Mutating a minibinder against a PKD domain-containing protein

The target was a PKD domain-containing protein from Bacteroidota, possibly a single domain of it: MRNSLLILLIFFFIPPMLHSQMTEITCTNGGEFCVGFSAENYAQVQITTPPPIPLPSNSTFTYIWTVRHQNGTTWIWHTNLDCKAIPIPWEGEYTIRVKILYVKKYQNYPFAAFWSNTIKVYGKQCQLDGVDAHKGN

The starting design was a 64-residue minibinder: MSAEELRNAVFSQIGDIYAEGPTPASLEKLREYLRQFEAKAGPEDAEFLRRAKKGFAEFERKAQ

Folding the sequences together gives this model.
């Protein structure tokens, strides 16, 4: 007979997470990196699944990146880009996540936000390979 | 900028230089962040600062 307004209101307030669309980031150039300051010792991280709400007109995304090393050191910064090269200064585990903010161009505060998954990448020593580097004349 | 903000800026700038390669402008930007960070960093940041300065020196050598 009549569908109750409570059933309709529940459907309106059920988040779209039932379709398993979650904001995802991915490290696109591996998952283990030699520590040090060579040109290829960075984790390239990119948003690979966007947040579920389409970007409205007159709005833009901003991004808050959080990186934490297992020793407790944490880095947090803003970008206007959906990717970032993340340096790997120490051996050990890093966790990385991003908060994606919807911002109207004329307002100071976000009106929606979504967290990505958390990914892990690792710094390692590569001295065994470096010991043989002298053979390359 | 606070010590925390400078630590974040140094980390972010080092990443950009890795991905894009060192240029005179990007190196000067990192040099200035490191100068300010060294002036404000406490003991908890000493190891990161040391490693970042080593990285900066390496970037300078590779830019020659």

All structures and effects reported here were predicted by computer, not measured.

The first design carried Arg7→Ser, and its predicted binding was a wash against the starting sequence, which remained the current lead. In binder helix 1, Arg7 had hydrogen-bonded to the backbone of target Thr74 and lain against Trp75, both strand residues. Serine instead made a hydrogen bond to Trp75, which may have compensated.

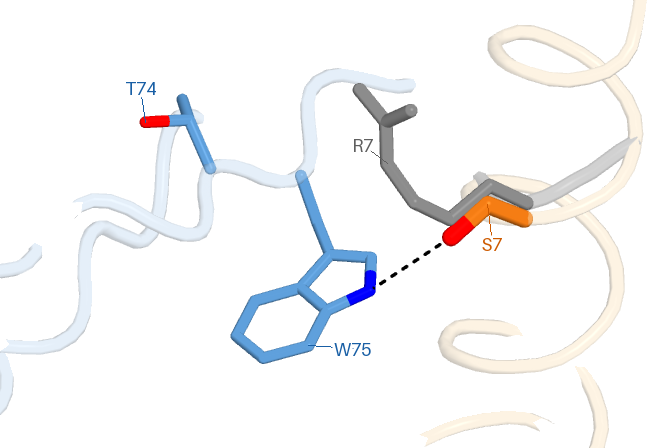
Arg7→Ser beside target Thr74 and Trp75, with the old side chain in gray, the new one in orange and target residues in blue. Each close-up shows one of several predicted models, with close polar atoms joined by dashes; the description keeps to bonds found in a majority of the models.

With Arg7→Phe in the sequence, predicted affinity was far lower. The complex could not be modelled reliably, so the new contacts were unknown. Unlike arginine and serine, phenylalanine has no side-chain hydrogen-bond donor, and its rigid ring may have fitted poorly beside target Trp75.

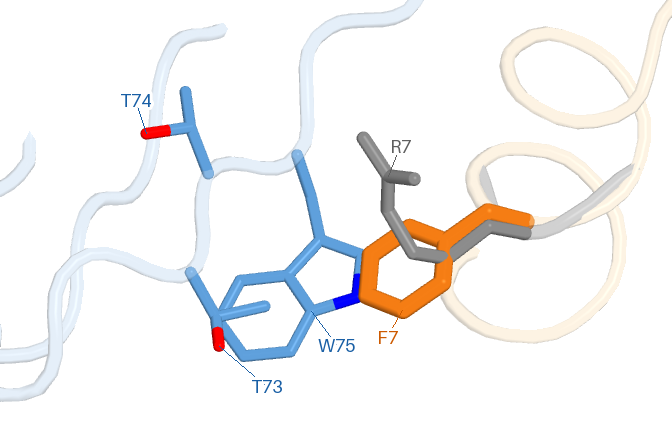
Arg7→Phe, overlaid on the earlier pose, with target Thr73, Thr74 and Trp75.

Phe48→Glu, in helix 3, made modelled binding much weaker. The phenylalanine had rested against target Trp75 and the loop residues Pro89 and Trp90. No dependable pose emerged for the mutant, but burying a carboxylate among these largely nonpolar rings would probably be costly.

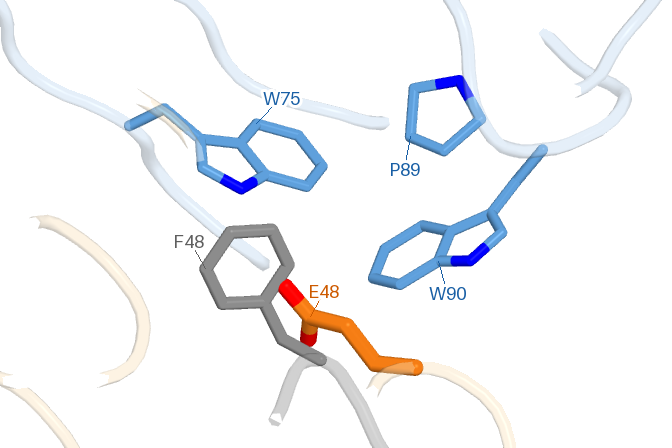
Phe48→Glu with target Trp75, Pro89 and Trp90.

The predicted outcome of Phe11→Trp was a large loss in target engagement. From helix 1, Phe11 had nestled among target Val67, Trp75, Trp77, Ile86, Pro87 and Pro89. Tryptophan kept these partners, reached Tyr94 and hydrogen-bonded to the Pro87 backbone. However, binder Glu47 lost its packing against target Trp90, and binder Arg51 against Pro89 and Trp90. The larger ring may have filled its own site at the expense of helix 3.

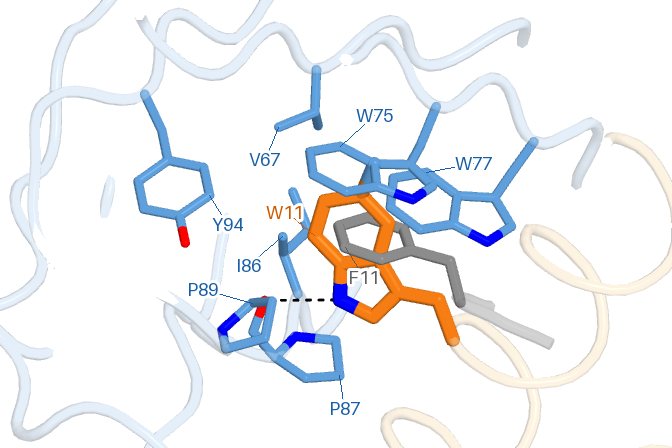
Phe11→Trp among target Val67, Trp75, Trp77, Ile86, Pro87, Pro89 and Tyr94.

Against the current lead, Phe11→His was also a large predicted loss, and it left the binder's placement uncertain. Histidine is smaller and more polar than phenylalanine, so it was probably a poor match for this hydrophobic part of the target.

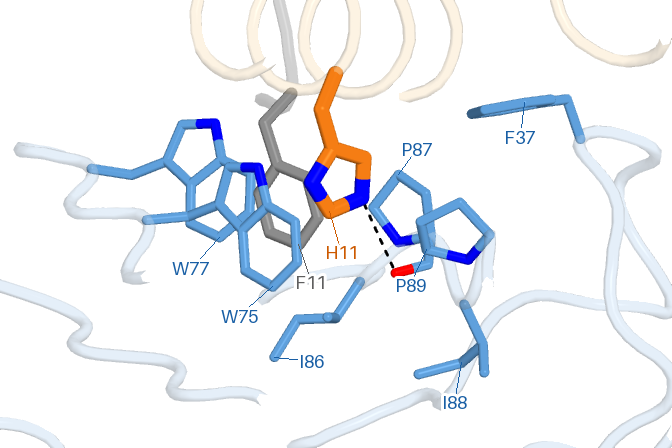
Phe11→His near target Phe37, Trp75, Trp77, Ile86, Pro87 and Pro89.

Once Asn8→Val was introduced into helix 1, computed affinity fell sharply. Asn8 had packed against target Trp75 and Ile76 and hydrogen-bonded to the Ile76 backbone. The mutant gave no trustworthy complex, but valine's side chain cannot form that bond, and its β-branching is less favorable in a helix.

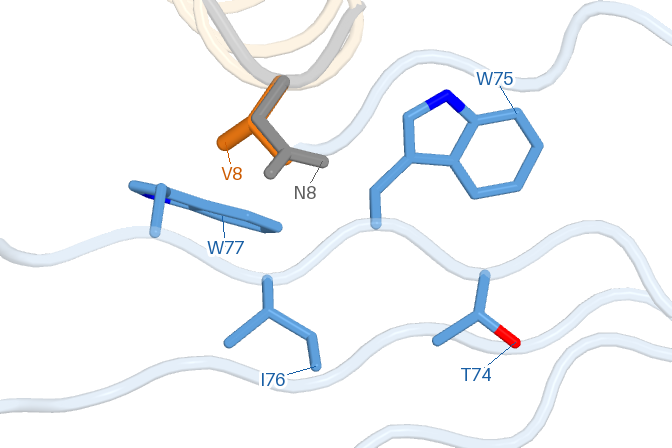
Asn8→Val, overlaid on the earlier pose, with target Thr74, Trp75, Ile76 and Trp77.

Phe48→His made predicted binding far weaker, with no well-defined binding mode. Histidine preserved an aromatic ring where phenylalanine had met target Trp75, Pro89 and Trp90. Taken with the glutamate result, this suggested that the site tolerated polarity poorly, even in a flat ring.

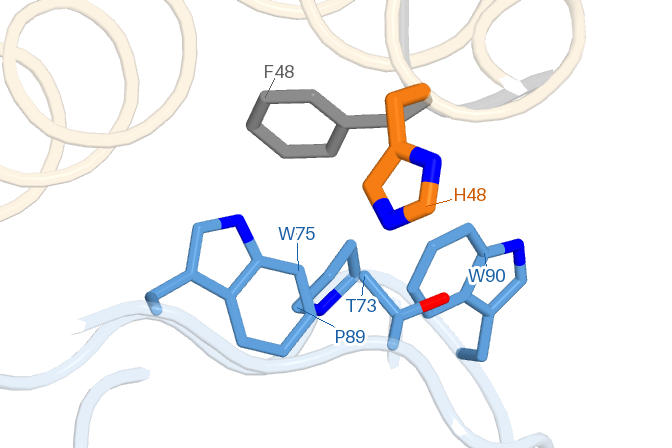
Phe48→His, overlaid on the earlier pose, with target Thr73, Trp75, Pro89 and Trp90.

For Ser12→Pro, the computed outcome was a severe loss of engagement. In helix 1, Ser12 had touched target Trp77 and hydrogen-bonded to Lys84 through both its backbone and its side chain. The mutant could not be placed with confidence. Proline lacks the hydroxyl and tends to kink a helix, and either could have contributed.

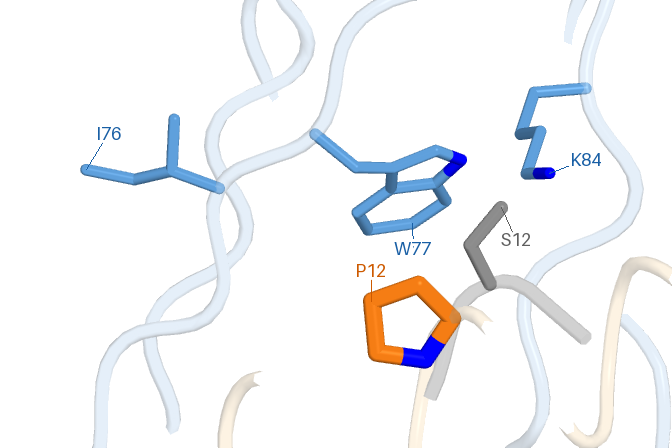
Ser12→Pro with target Ile76, Trp77 and Lys84.

Arg51→Leu, in helix 3, was a predicted gain over the current lead. Arginine had packed against target Pro89 and Trp90 and hydrogen-bonded to the Pro89 backbone. Leucine gave up the bond, kept the packing and also reached target Phe37. Elsewhere, binder Tyr18 gained a hydrogen bond to the target's Ser38 backbone, while binder Ala19 lost contact with target Tyr42. A compact nonpolar side chain seemed to suit these loop residues better than a long charged one. This design became the current lead, and subsequent designs kept Leu51.

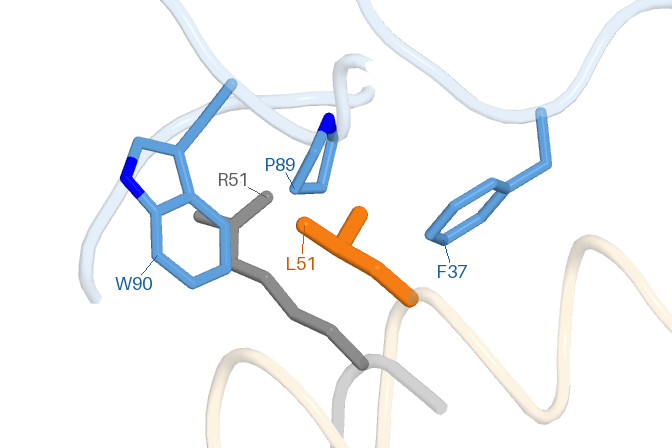
Arg51→Leu with target Phe37, Pro89 and Trp90.

With Gly15→Ile added to helix 1, affinity was predicted to be much lower. Glycine had only grazed target Ala85 and Pro87, and the isoleucine mutant yielded no reliable structure. A lightly touching glycine can look like room to grow, but here the helix probably passed too close to the target strand to admit a bulky side chain.

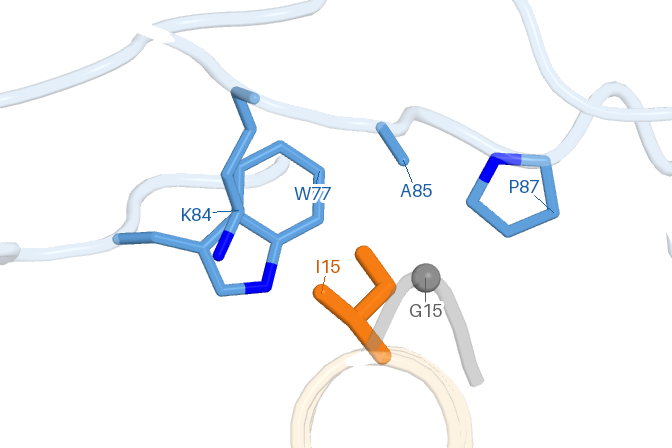
Gly15→Ile with target Trp77, Lys84, Ala85 and Pro87.

Phe11→Asn weakened modelled binding greatly and left the pose unresolved. In the current lead, Phe11 contacted target Val67, Trp75, Trp77, Ile86 and Pro87. A short polar amide would be expected to leave much of that hydrophobic surface uncovered.

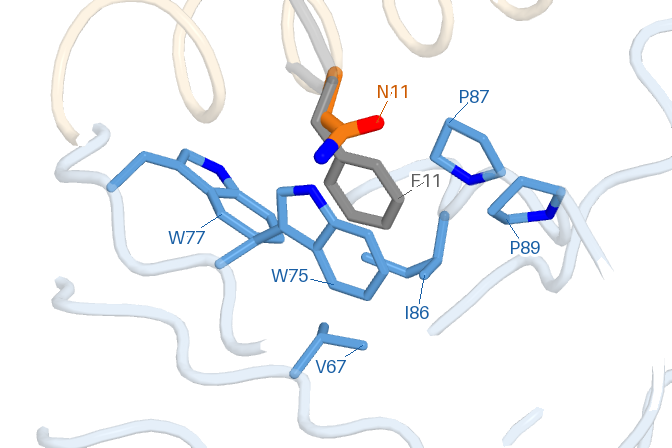
Phe11→Asn, overlaid on the earlier pose, among target Val67, Trp75, Trp77, Ile86, Pro87 and Pro89.

The outcome of Phe48→Met was a steep predicted loss of engagement, again without a credible complex. Methionine is hydrophobic, so polarity alone could not account for the results at this position. Target Trp75, Pro89 and Trp90 appeared to favor a side chain that was both nonpolar and flat.

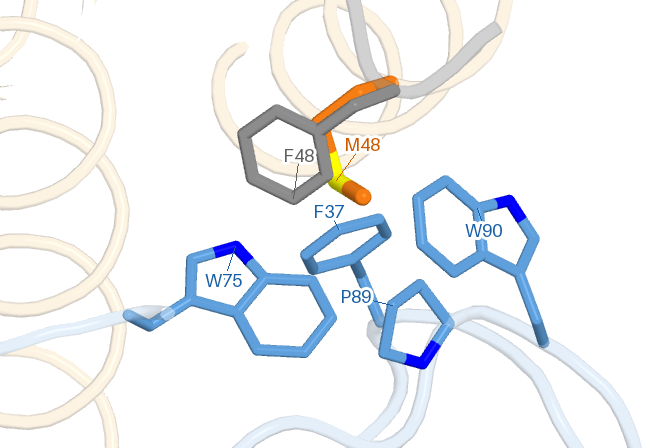
Phe48→Met with target Phe37, Trp75, Pro89 and Trp90.

Phe11→His, now tested alongside Leu51, was a large predicted loss relative to the current lead. This time a pose emerged: histidine touched target Phe37, Trp75 and Pro87 and hydrogen-bonded to the Pro87 backbone, but no longer reached Val67, Trp77 or Ile86. Binder Arg7 and Leu51 lost their packing against target Trp75 and Trp90, respectively, and binder Tyr18 lost its bond to target Ser38. As with tryptophan, a new hydrogen bond apparently did not repay the packing lost.

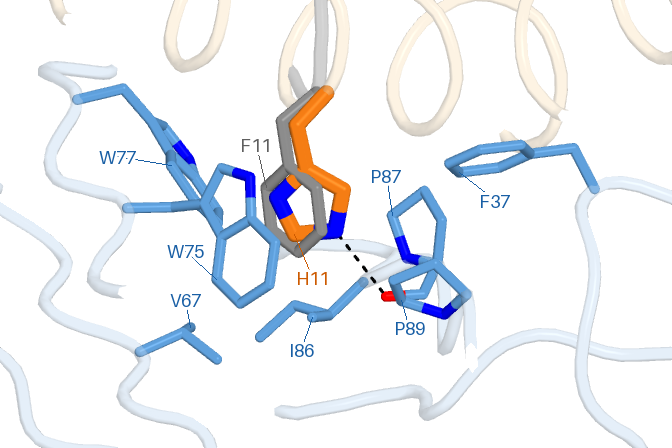
Phe11→His among target Phe37, Val67, Trp75, Trp77, Ile86, Pro87 and Pro89.

Once Asp16→Glu was in helix 1, predicted affinity was far lower. Asp16 had formed a salt bridge with target Lys84. Glutamate kept the charge, and its extra methylene may have spoiled the geometry, but with no reliable pose the size of the loss went unexplained.

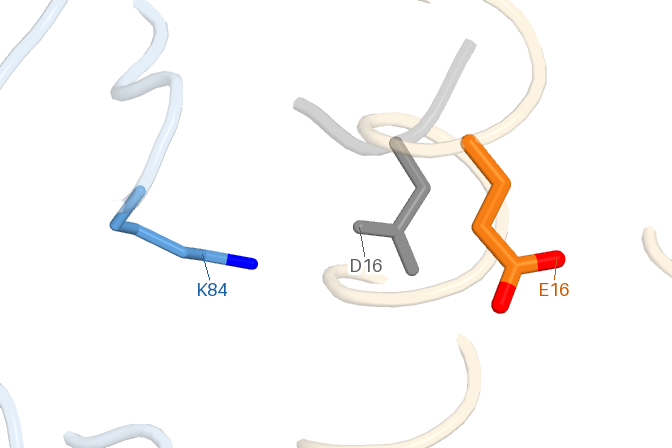
Asp16→Glu with target Lys84.

Arg50→Ser made essentially no difference to computed binding. Neither side chain held a lasting contact with the target from this helix 3 position. Binder Glu47 gained a hydrogen bond to target Trp90, without evident benefit, and the mutation was not carried forward.

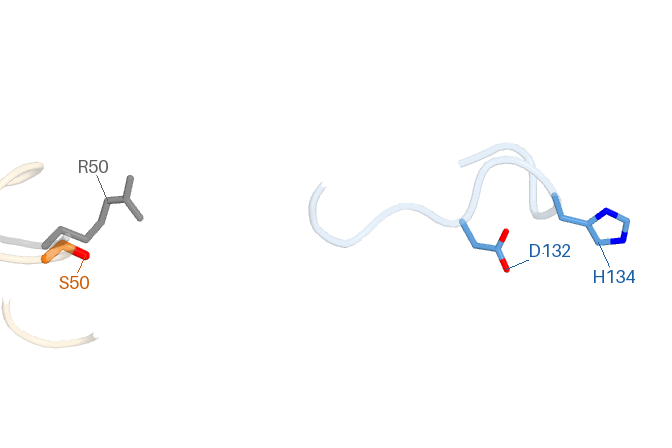
Arg50→Ser with target Asp132 and His134.

For Glu47→Ala, in helix 3, the predicted outcome was a loss, though a smaller one than the others. Both side chains merely brushed target Trp90, while the hydrogen bond from binder Tyr18 moved from the backbone of target Ser38 to that of Gly36. These contacts did not clearly explain the result.

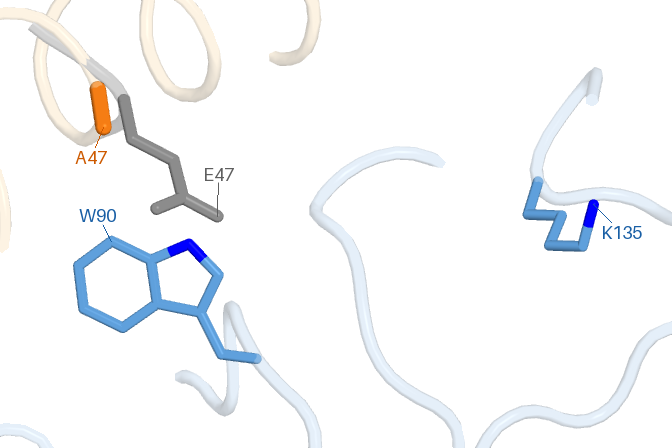
Glu47→Ala with target Trp90 and Lys135.

Compared with the current lead, Lys54→Asn was a predicted wash and was not kept. This helix 3 position engaged the target in no consistent way before or after mutation. Binder Leu51 lost its contact with target Pro89, apparently at little cost.

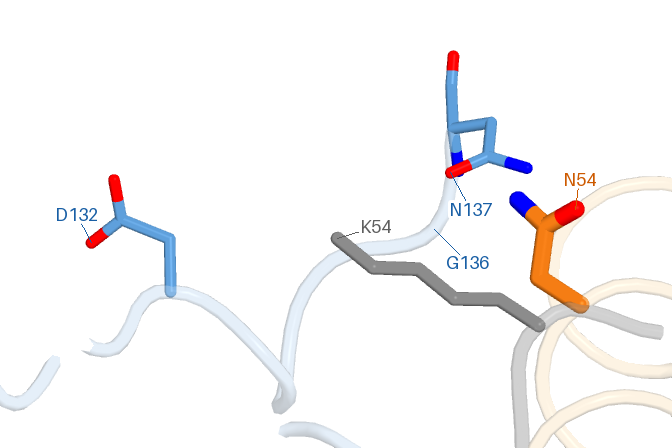
Lys54→Asn with target Asp132, Gly136 and Asn137.

With Tyr18→Gln in helix 1, predicted affinity was higher. Tyrosine had spread across target Phe37, Ser38, Ala39, Asn41, Tyr42 and Pro87, hydrogen-bonding to the Ser38 backbone. Glutamine packed against only Phe37 and Tyr42, but bonded to the backbones of both Ser38 and Asn41. Binder Ala19 regained contact with target Tyr42, while binder Leu51 lost target Pro89. A slim, flexible amide may have matched the loop's exposed backbone better than a broad ring. This design became the current lead.

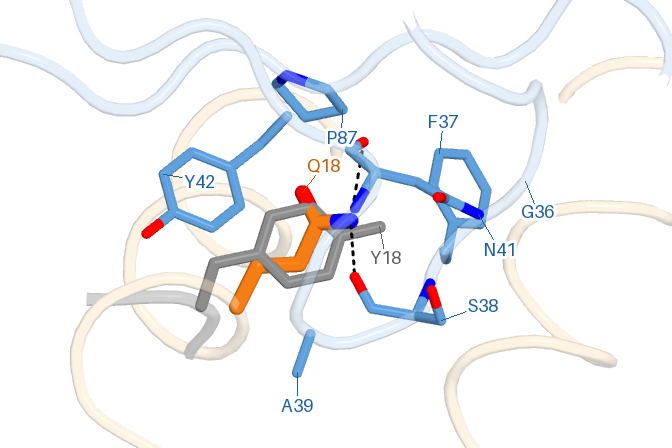
Tyr18→Gln with target Gly36, Phe37, Ser38, Ala39, Asn41, Tyr42 and Pro87.

Ser12→Tyr made modelled binding much weaker. Tyrosine lost serine's bonds to target Lys84, instead lying across Trp75, Ile76 and Trp77 and bonding to the Ile76 backbone, and the whole binder shifted. Binder Arg7 lost its contacts with target Thr74 and Trp75, and the hydrogen bond from binder Asn8 moved from the target's Ile76 backbone to Trp75. Binder Phe48 and Ala52 gained packing against target Pro89 and Phe37, respectively, yet the bulky ring seemed to have displaced helix 1 from a better arrangement.

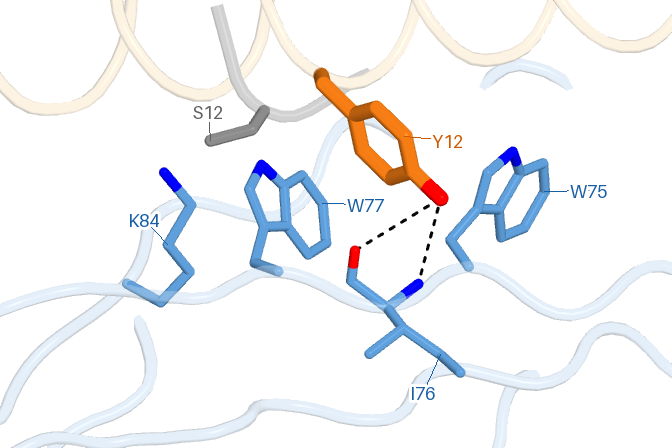
Ser12→Tyr with target Trp75, Ile76, Trp77 and Lys84.

The best design overall combined Arg51→Leu and Tyr18→Gln. Its interface was modelled with confidence, and it was predicted to bind far better than the starting design.

Its sequence was: MSAEELRNAVFSQIGDIQAEGPTPASLEKLREYLRQFEAKAGPEDAEFLRLAKKGFAEFERKAQ

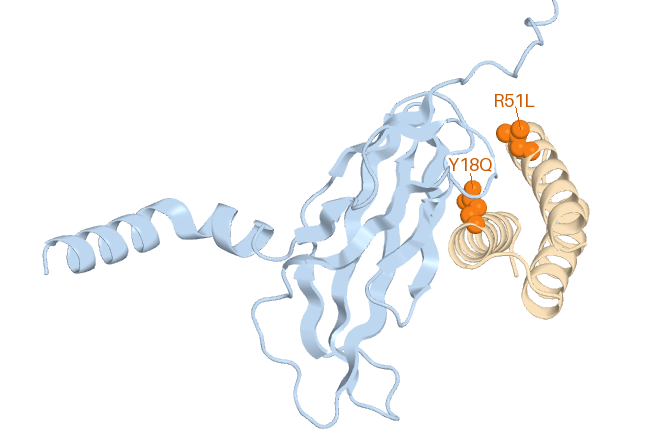
The final complex, with the target in pale blue, the binder in pale orange and the mutated side chains, Gln18 and Leu51, as orange spheres.

The predictions favored a hydrophobic center built on binder Phe11 and Phe48, the first set among target Val67, Trp75, Trp77, Ile86, Pro87 and Pro89, the second against Trp75 and Trp90. Every replacement tried at either position, whether larger, more polar or more flexible, was heavily penalized. Beside this center, nonpolar leucine was preferred to arginine at binder position 51, against target Trp90. Binder Ile14 and Phe59 also packed against target Phe37 in the final model, though neither was varied.

Around the center, the predictions favored well-placed polar groups on the binder: arginine or serine at position 7 by target Trp75, Asn8 at the target's Ile76 backbone, Ser12 and Asp16 at target Lys84, and Gln18 at the backbones of target Ser38 and Asn41. They disfavored added bulk at binder positions 12 and 15, proline at 12, the hydrophobic replacements tried at 7 and 8, a longer acid at 16, and trimming Glu47 to alanine. The mutations at binder positions 50 and 54, which had no stable target partners, left predicted binding about the same.